# Shaping a nanobody against adenosylcobinamide kinase

The target is adenosylcobinamide kinase from Paenibacillaceae, an enzyme of vitamin B12 biosynthesis. The site spans several helices and their neighboring loops.

Target sequence: MITLVTGGARSGKSRFAEQLALRISEHYSAPGYYIATAEAGDGEMAERIARHRERREQSMAGWQTIEEPYDLTGRLEEIAGTVSAEPVVLVDCLTLWLSNWLLCTEQDDPERRIEQQVSHLLAAAKELQGWLVIVTNEVGDGLVPEYPLGRMFRDLAGWMNQRMAEQADHVFLVTAGIPIELKRARYRFVAEDFCLR

Starting nanobody: QVQLQESGGGLVQPGGSLRLSCAASGRTSSSYSRSWFRQAPGKEREFVAVAGWSGGIKFYADSVQGRFTVSRDDAKNTVYLQMNSLKPEDTAVYYCAIFAPWSSDPDDNYWGQGTQVTVSA

Here is the predicted structure of the unmutated complex.
Amino acid sequence: MITLVTGGARSGKSRFAEQLALRISEHYSAPGYYIATAEAGDGEMAERIARHRERREQSMAGWQTIEEPYDLTGRLEEIAGTVSAEPVVLVDCLTLWLSNWLLCTEQDDPERRIEQQVSHLLAAAKELQGWLVIVTNEVGDGLVPEYPLGRMFRDLAGWMNQRMAEQADHVFLVTAGIPIELKRARYRFVAEDFCLR
Amino acid sequence: QVQLQESGGGLVQPGGSLRLSCAASGRTSSSYSRSWFRQAPGKEREFVAVAGWSGGIKFYADSVQGRFTVSRDDAKNTVYLQMNSLKPEDTAVYYCAIFAPWSSDPDDNYWGQGTQVTVSA
Repeated sequence: MITLVTGGARSGKSRFAEQLALRISEHYSAPGYYIATAEAGDGEMAERIARHRERREQSMAGWQTIEEPYDLTGRLEEIAGTVSAEPVVLVDCLTLWLSNWLLCTEQDDPERRIEQQVSHLLAAAKELQGWLVIVTNEVGDGLVPEYPLGRMFRDLAGWMNQRMAEQADHVFLVTAGIPIELKRARYRFVAEDFCLR
Repeated sequence: QVQLQESGGGLVQPGGSLRLSCAASGRTSSSYSRSWFRQAPGKEREFVAVAGWSGGIKFYADSVQGRFTVSRDDAKNTVYLQMNSLKPEDTAVYYCAIFAPWSSDPDDNYWGQGTQVTVSA
């Protein structure tokens, strides 16, 4: 089962995803895995990673934490091959994972290289027996001045999020701390709408 | 707290060269891009160049392609803009920026205070 959780800055999306993953683990007695995609670096990013780790250790005690900025696909495959019970896997976050690949990719055909990584991830997510909760971002709404790397990221993230949402059993939008399950609320094309003249 | 300090601006003749530097305090992650923007008087701030992590992807505005080169020294936590074949239309305040494309949190994006570049006879 795949659940995608999206939202904007300070929406509460990570807290909701953590609460959901914890409830699934408790209900099914499923072993818990947390995959953090932030890359360790110097300075302020390292401090943010340390603060996030400390918070997780308090709220998600007993979960195995995996810090994996790049080979998310391989980590999902390892978990699938290792566990005796169906796991709960929380990934935070998918858009940071995409950025890690984009910022380090070679100049030659970067979009195709990234699309291949996304396709491998989609396949591994589909094959996982258990519960996969994935945090991603809504990144298309204005922020900084336009720049080419930012435009490329937004296009790839939008495509990735759509592809993951197609595979997901549930998609939550968290806004102002309120989760809305989008697949239950989605519009479906009906003949009456197309015949209105 | 992240702080950005630009240096290397000044007055230069058409056809000349300058090298801008931007040192960042507390920021050296592959999860952030390094960008240069510029703003001429009475105009909006415009993109100049962006670099990903060292050895990674780079982009340039069409107006500077082939004349400007962006590079990073990750050991010094510094990004550079080598500006060659300068033209009067390159006259602007040049800003360094650190962006997190993956983040919807505006606190993950930082701007420098700017350095003046003037290209005139």

Numbering runs sequentially along each chain, not by an antibody scheme. All structures and outcomes here are computed predictions, untested by experiment. Each mutant is built on and compared with the current lead, initially the starting nanobody.

## Across the three binding loops

What does S30D/F59V/W102L/D105N do? The binder's S30 hydrogen-bonds to target E39, F59 rests on P148, L149 and M152, W102 sits among M45, T95, L96, S99 and F153, and D105 pairs with R10. Predicted affinity is far lower, and no reliable pose emerges. Shrinking two aromatics, losing a salt bridge and placing an acid near E39 could all contribute.

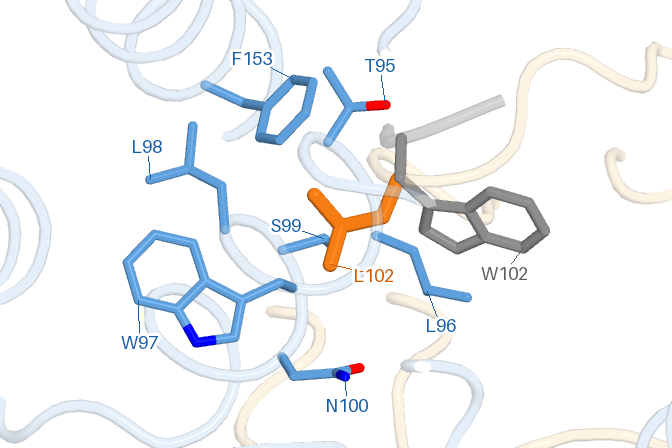
W102L overlaid on the earlier pose near T95, L96 and F153, with the old side chain gray, the new one orange and target residues blue. Dashes in these pictures mark polar contacts in a single prediction; the discussion ignores those that don't recur across predictions.

How about S31A/G52N? S31 hydrogen-bonds to the target's N100, while G52 grazes L103. The pair is expected to hurt badly, leaving the binding mode uncertain. Alanine cannot make serine's side-chain bond, and asparagine may crowd a spot suited to glycine.

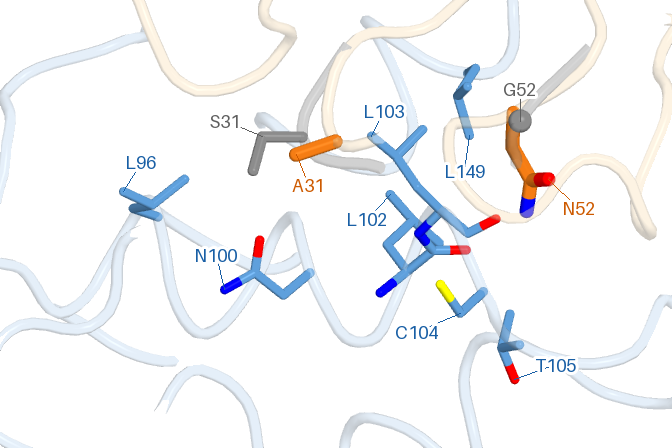
S31A/G52N overlaid on the earlier pose near target N100 and L103.

What happens with G26H/S30Y in CDR1? G26 has no consistent partner, and S30 bonds to target E39. Predicted affinity is essentially unchanged, so the start remains the current lead. H26 bonds to E44 and Y30 leans on L103, but the binder's bonds to E39, N100 and the L103 backbone disappear. Gains and losses seem to cancel.

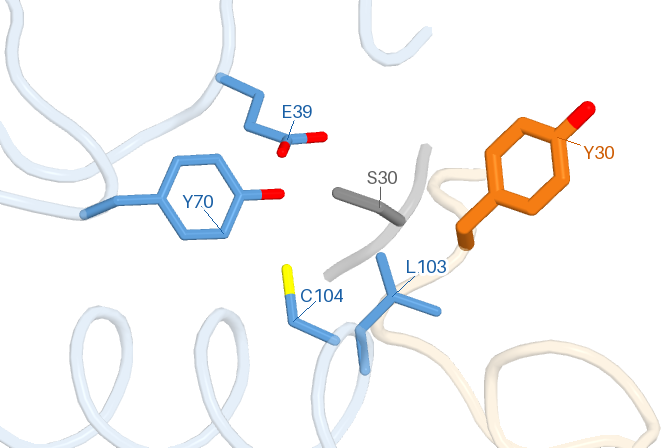
S30Y with target E39, Y70 and L103.

Can S31W/W102N work? It replaces the serine bonded to target N100 and the tryptophan lying against M45, L96 and F153. The modelled interface deteriorates sharply, with no dependable placement. Likely a small polar site gets too much bulk while a greasy one gets too little.

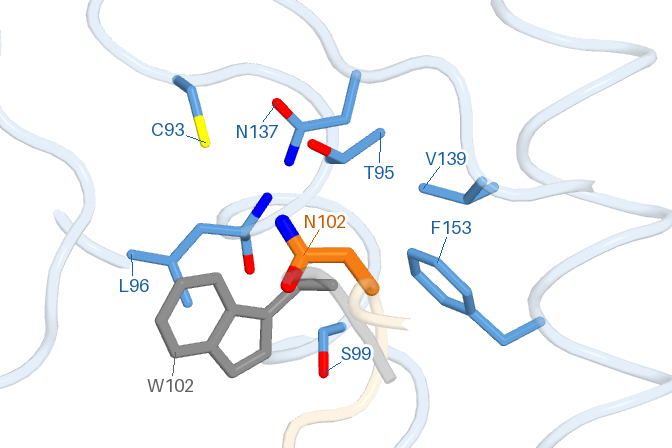
W102N overlaid on the earlier pose near target T95, L96 and F153.

What about S103D/S104A in CDR3? S103 brushes the target's N137 and L143, and S104 bonds to the backbone of A9. Predicted affinity drops steeply and the pose is unresolved. Alanine lacks the hydroxyl, and aspartate may be hard to bury beside L143.

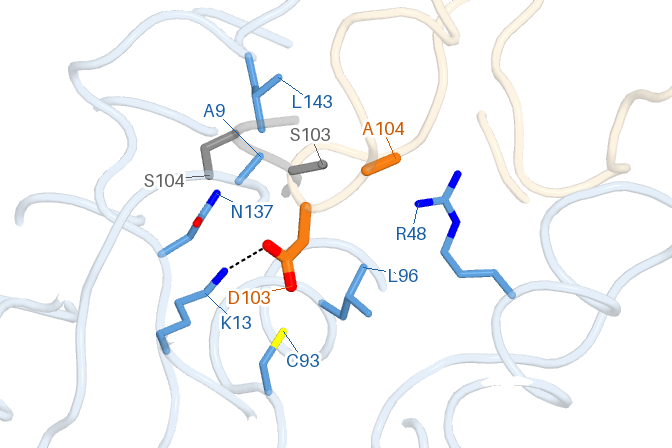
S103D/S104A with target A9, N137 and L143.

How does S31R/F99N/S104G/D108L fare? S31 and S104 bond to target N100 and A9, F99 covers V144 and Y147, and D108 pairs with R48. The modelled interface is far poorer, without a trustworthy pose. Each edit alters a working contact, so the cause cannot be narrowed down.

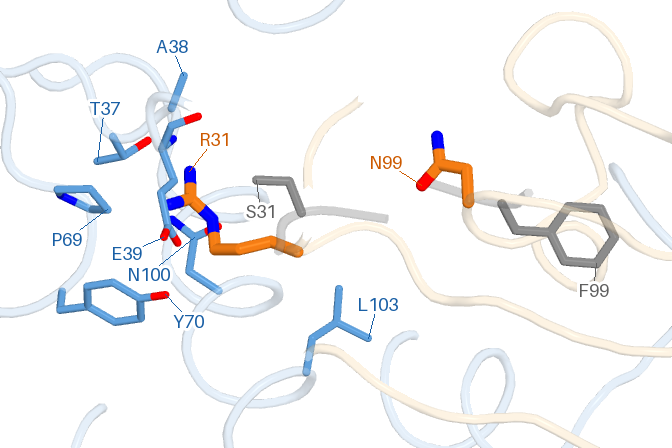
S31R/F99N overlaid on the earlier pose, with target E39, N100 and L103.

What comes of S33G/G55Q/F99I/Y110W? S33 lies lightly against target L103, Y147 and L149, G55 has no steady partner, F99 covers V144 and Y147, and Y110 skims E44. Predicted affinity is lower. I99 keeps both partners, W110 reaches M45 and Q55 finds nothing. CDR2 loses backbone bonds to L103 and T105, which may explain the cost.

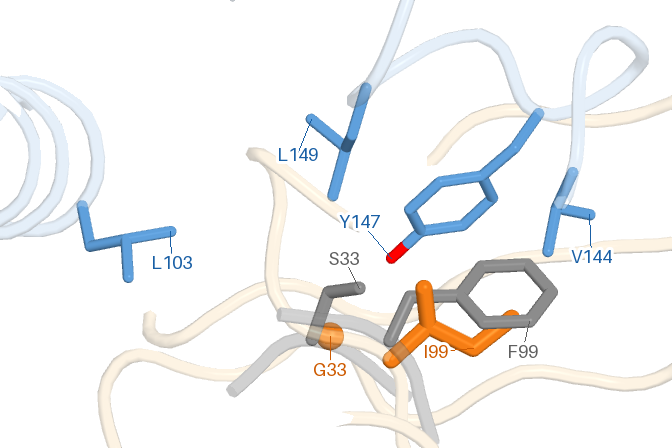
F99I/S33G with target L103, V144 and Y147.

## Around the target's L103

What is the effect of W53V/S104D? W53 touches target C104 and makes a backbone bond with L103, while S104 bonds to A9. The modelled interface improves, and this mutant becomes the current lead. V53 keeps those contacts and also nestles against L103. D104 keeps its bond and adds packing on G8 and A9, though W102 lets go of N137. A compact residue may fit better at 53, and aspartate may suit the backbone NH groups around A9.

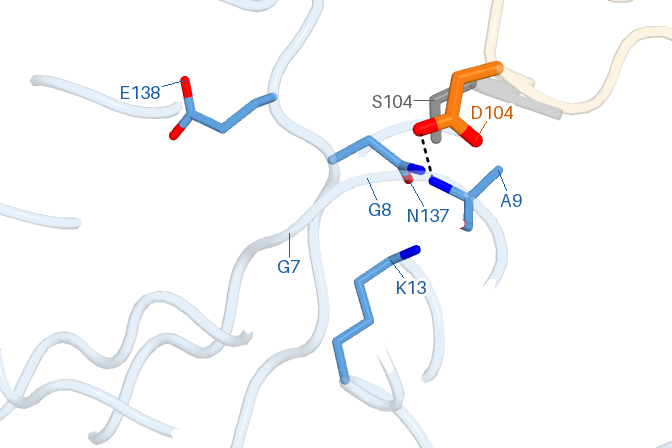
S104D with target G8, A9 and K13.

Where does S30R/P101L take things? S30 bonds to target E39, and P101 touches F153. Predicted affinity is higher, so both edits carry forward. R30 forms a salt bridge with E39, and L101 spreads across L103, L149 and F153, though W102 loses F153. Charge pairing and fuller hydrophobic burial are both plausible reasons.

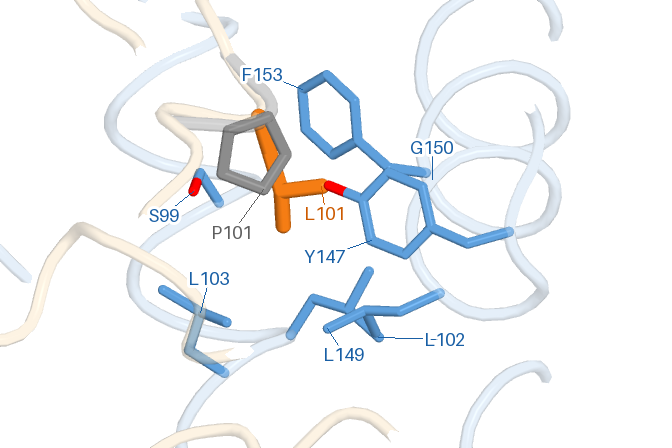
P101L with target L103, L149 and F153.

What if CDR1 takes S29R/R30M/Y32L/S33I? S29 and Y32 rest on target M45, R30 pairs with E39, and S33 now bonds to Y147. These edits are expected to hurt. R29 pairs with E44 but comes near the like-charged R48, and I33 meets L103 and Y147. Probably this cannot repay the lost E39 bridge, L32's departure from M45 and S31's broken bond to N100.

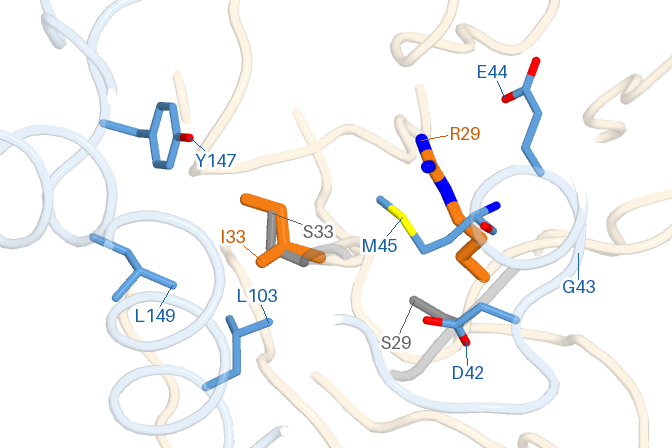
S29R/S33I with target E44, M45, L103 and Y147.

How does T28V/S33A/V53T/F99L compare? T28 grazes target D42, S33 bonds to Y147, V53 sits on L103 and C104, and F99 covers V144 and Y147. The combination is expected to help and becomes the current lead. T53 keeps valine's contacts and adds a hydrogen bond to the L103 backbone, a possible source of the gain. V28 and A33 make little or no contact, and L99 retains only Y147, which L101 now also reaches.

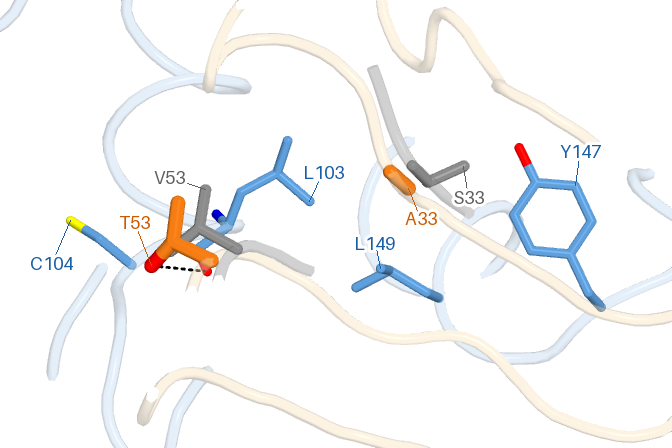
V53T/S33A with target L103, C104 and Y147.

## From the acidic loop to the Y147 patch

What follows from R27K/R30F/L99G/D104G? R27 lies on target D42, R30 on E39 and L99 on Y147, while D104 now only brushes A9 and E138. Predicted affinity is much lower. K27 gains a backbone bond with E44, but F30 shifts to G41, G99 hardly reaches Y147, and D105 loses its bridge to R10. The two glycines may leave CDR3 too loose.

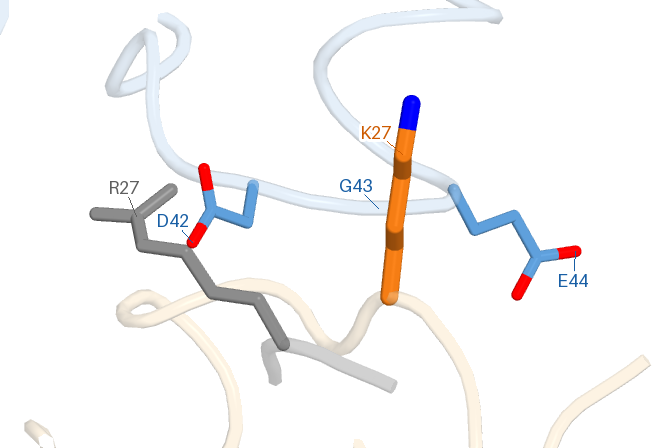
R27K with target D42, G43 and E44, the old binder overlaid on the new pose.

And R27T/G56N/W102Y/D105S? R27 touches target D42, G56 skims the stretch from L103 to Q107, W102 contacts M45, T95, L96 and N137, and D105 pairs with R10. The modelled interface deteriorates. T27 bonds to D42, and N56 to C104 and Q107. However, Y102 leaves M45 and L96 for V139, G142 and F153, and both the R10 bridge and I57's bond to T105 vanish. The new bonds apparently fall short of replacing these anchors.

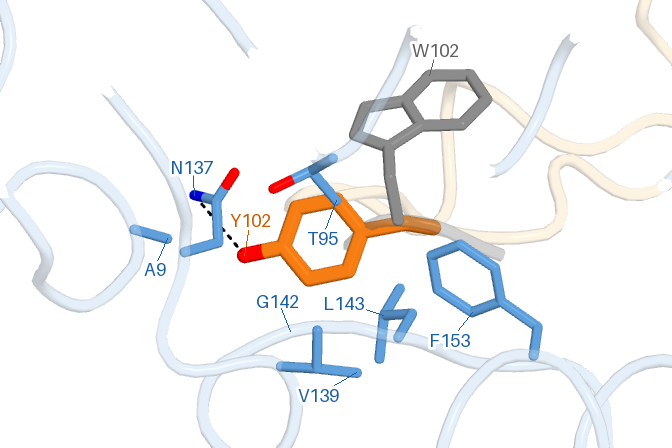
W102Y with target T95, N137, V139 and F153.

What does A33G/K58Y/F59M/L99W bring? A33 brushes target L103 and L149, K58's backbone bonds to Q107, F59 covers P148, L149 and M152, and L99 meets Y147. Predicted affinity is lower. Y58 and M59 keep the same partners, W99 adds V144 and D107 pairs with R10, while G33 slips off L149 and W102 loses its N137 bond. These contacts offer no clear explanation.

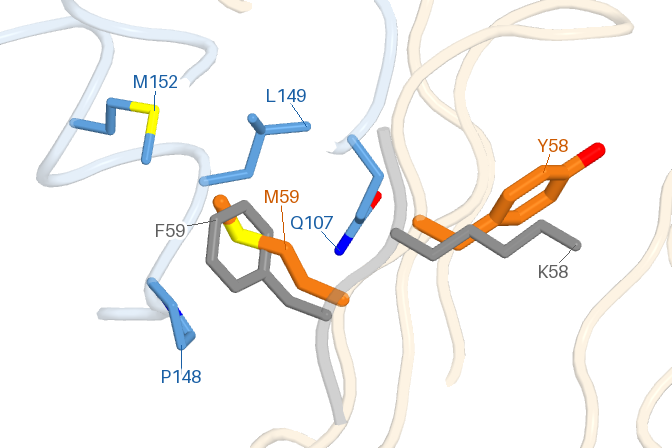
F59M/K58Y with target Q107, P148, L149 and M152.

How does the site respond to T53M/I57E/F59Y/L99R? T53 bonds to target L103, I57 lies against L102, P110 and L149, F59 covers P148, L149 and M152, and L99 touches Y147. Predicted affinity falls far, and no credible pose remains. Charges at two hydrophobic contacts are likely culprits, along with the loss of threonine's hydroxyl.

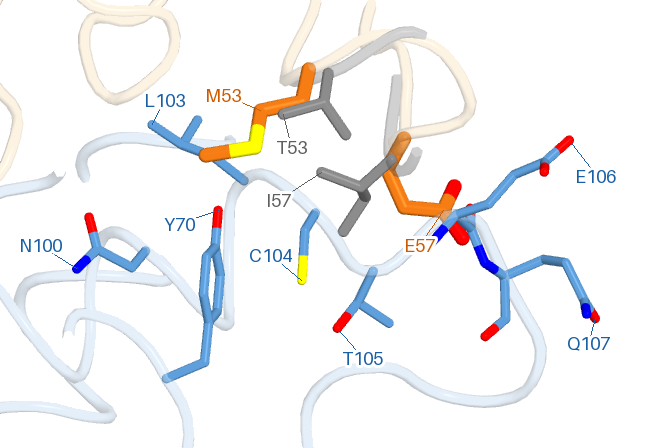
I57E/T53M with target L103, C104 and T105.

What about S31N/Y32N/L99F/D105E? S31 bonds to target S99 and N100, Y32 rests on M45, L99 meets Y147, and D105 pairs with R10. The set is expected to hurt. N31, F99 and E105 retain N100, Y147 and R10 respectively, but N32 leaves M45 and R30 no longer presses on E39. A less well seated CDR1 may be responsible.

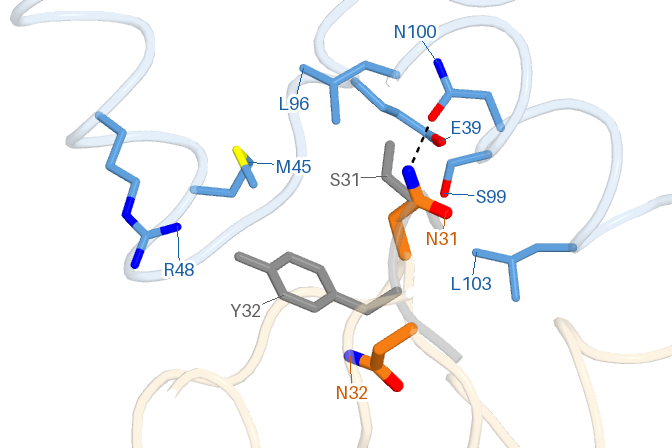
S31N/Y32N with target M45, S99 and N100.

## What this target wants

The best design carries T28V/S30R/S33A/W53T/F99L/P101L/S104D. Its interface is confidently modelled, and its predicted affinity is far higher than the start's.

Final nanobody: QVQLQESGGGLVQPGGSLRLSCAASGRVSRSYARSWFRQAPGKEREFVAVAGTSGGIKFYADSVQGRFTVSRDDAKNTVYLQMNSLKPEDTAVYYCAILALWSDDPDDNYWGQGTQVTVSA

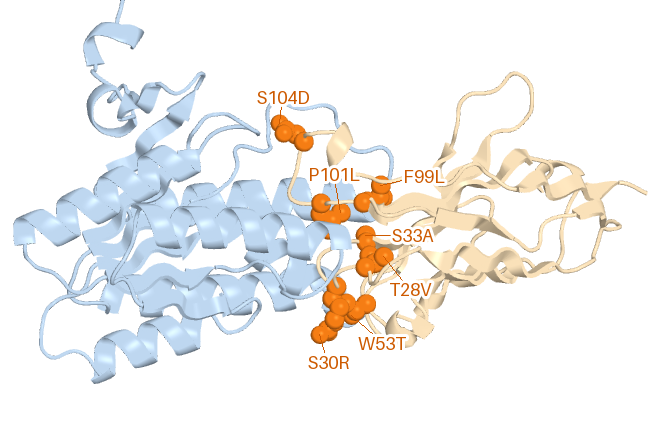
The final complex, with the target pale blue, the binder pale orange and side chains that differ from the start as orange spheres.

Every edit came with others, so single-position preferences are inferences. The predictions favor a hydrophobic core, with the binder's I57, F59, L99 and L101 covering the target surface around L103, Y147, L149 and F153, and tryptophan at 102 against M45, T95 and L96. At 53 they favor a compact residue, especially threonine, that preserves CDR2's backbone bonding to the target.

Around that core, they favor the binder's R30 by E39, a small S31 bonded to N100, an aromatic Y32 on M45, aspartate at 104 near A9, and D105 paired with R10. They argue against charges at 57 or 99, stripping the side chain from 99, replacing S31 or W102, and trading established anchors for extra hydrogen bonds at the rim.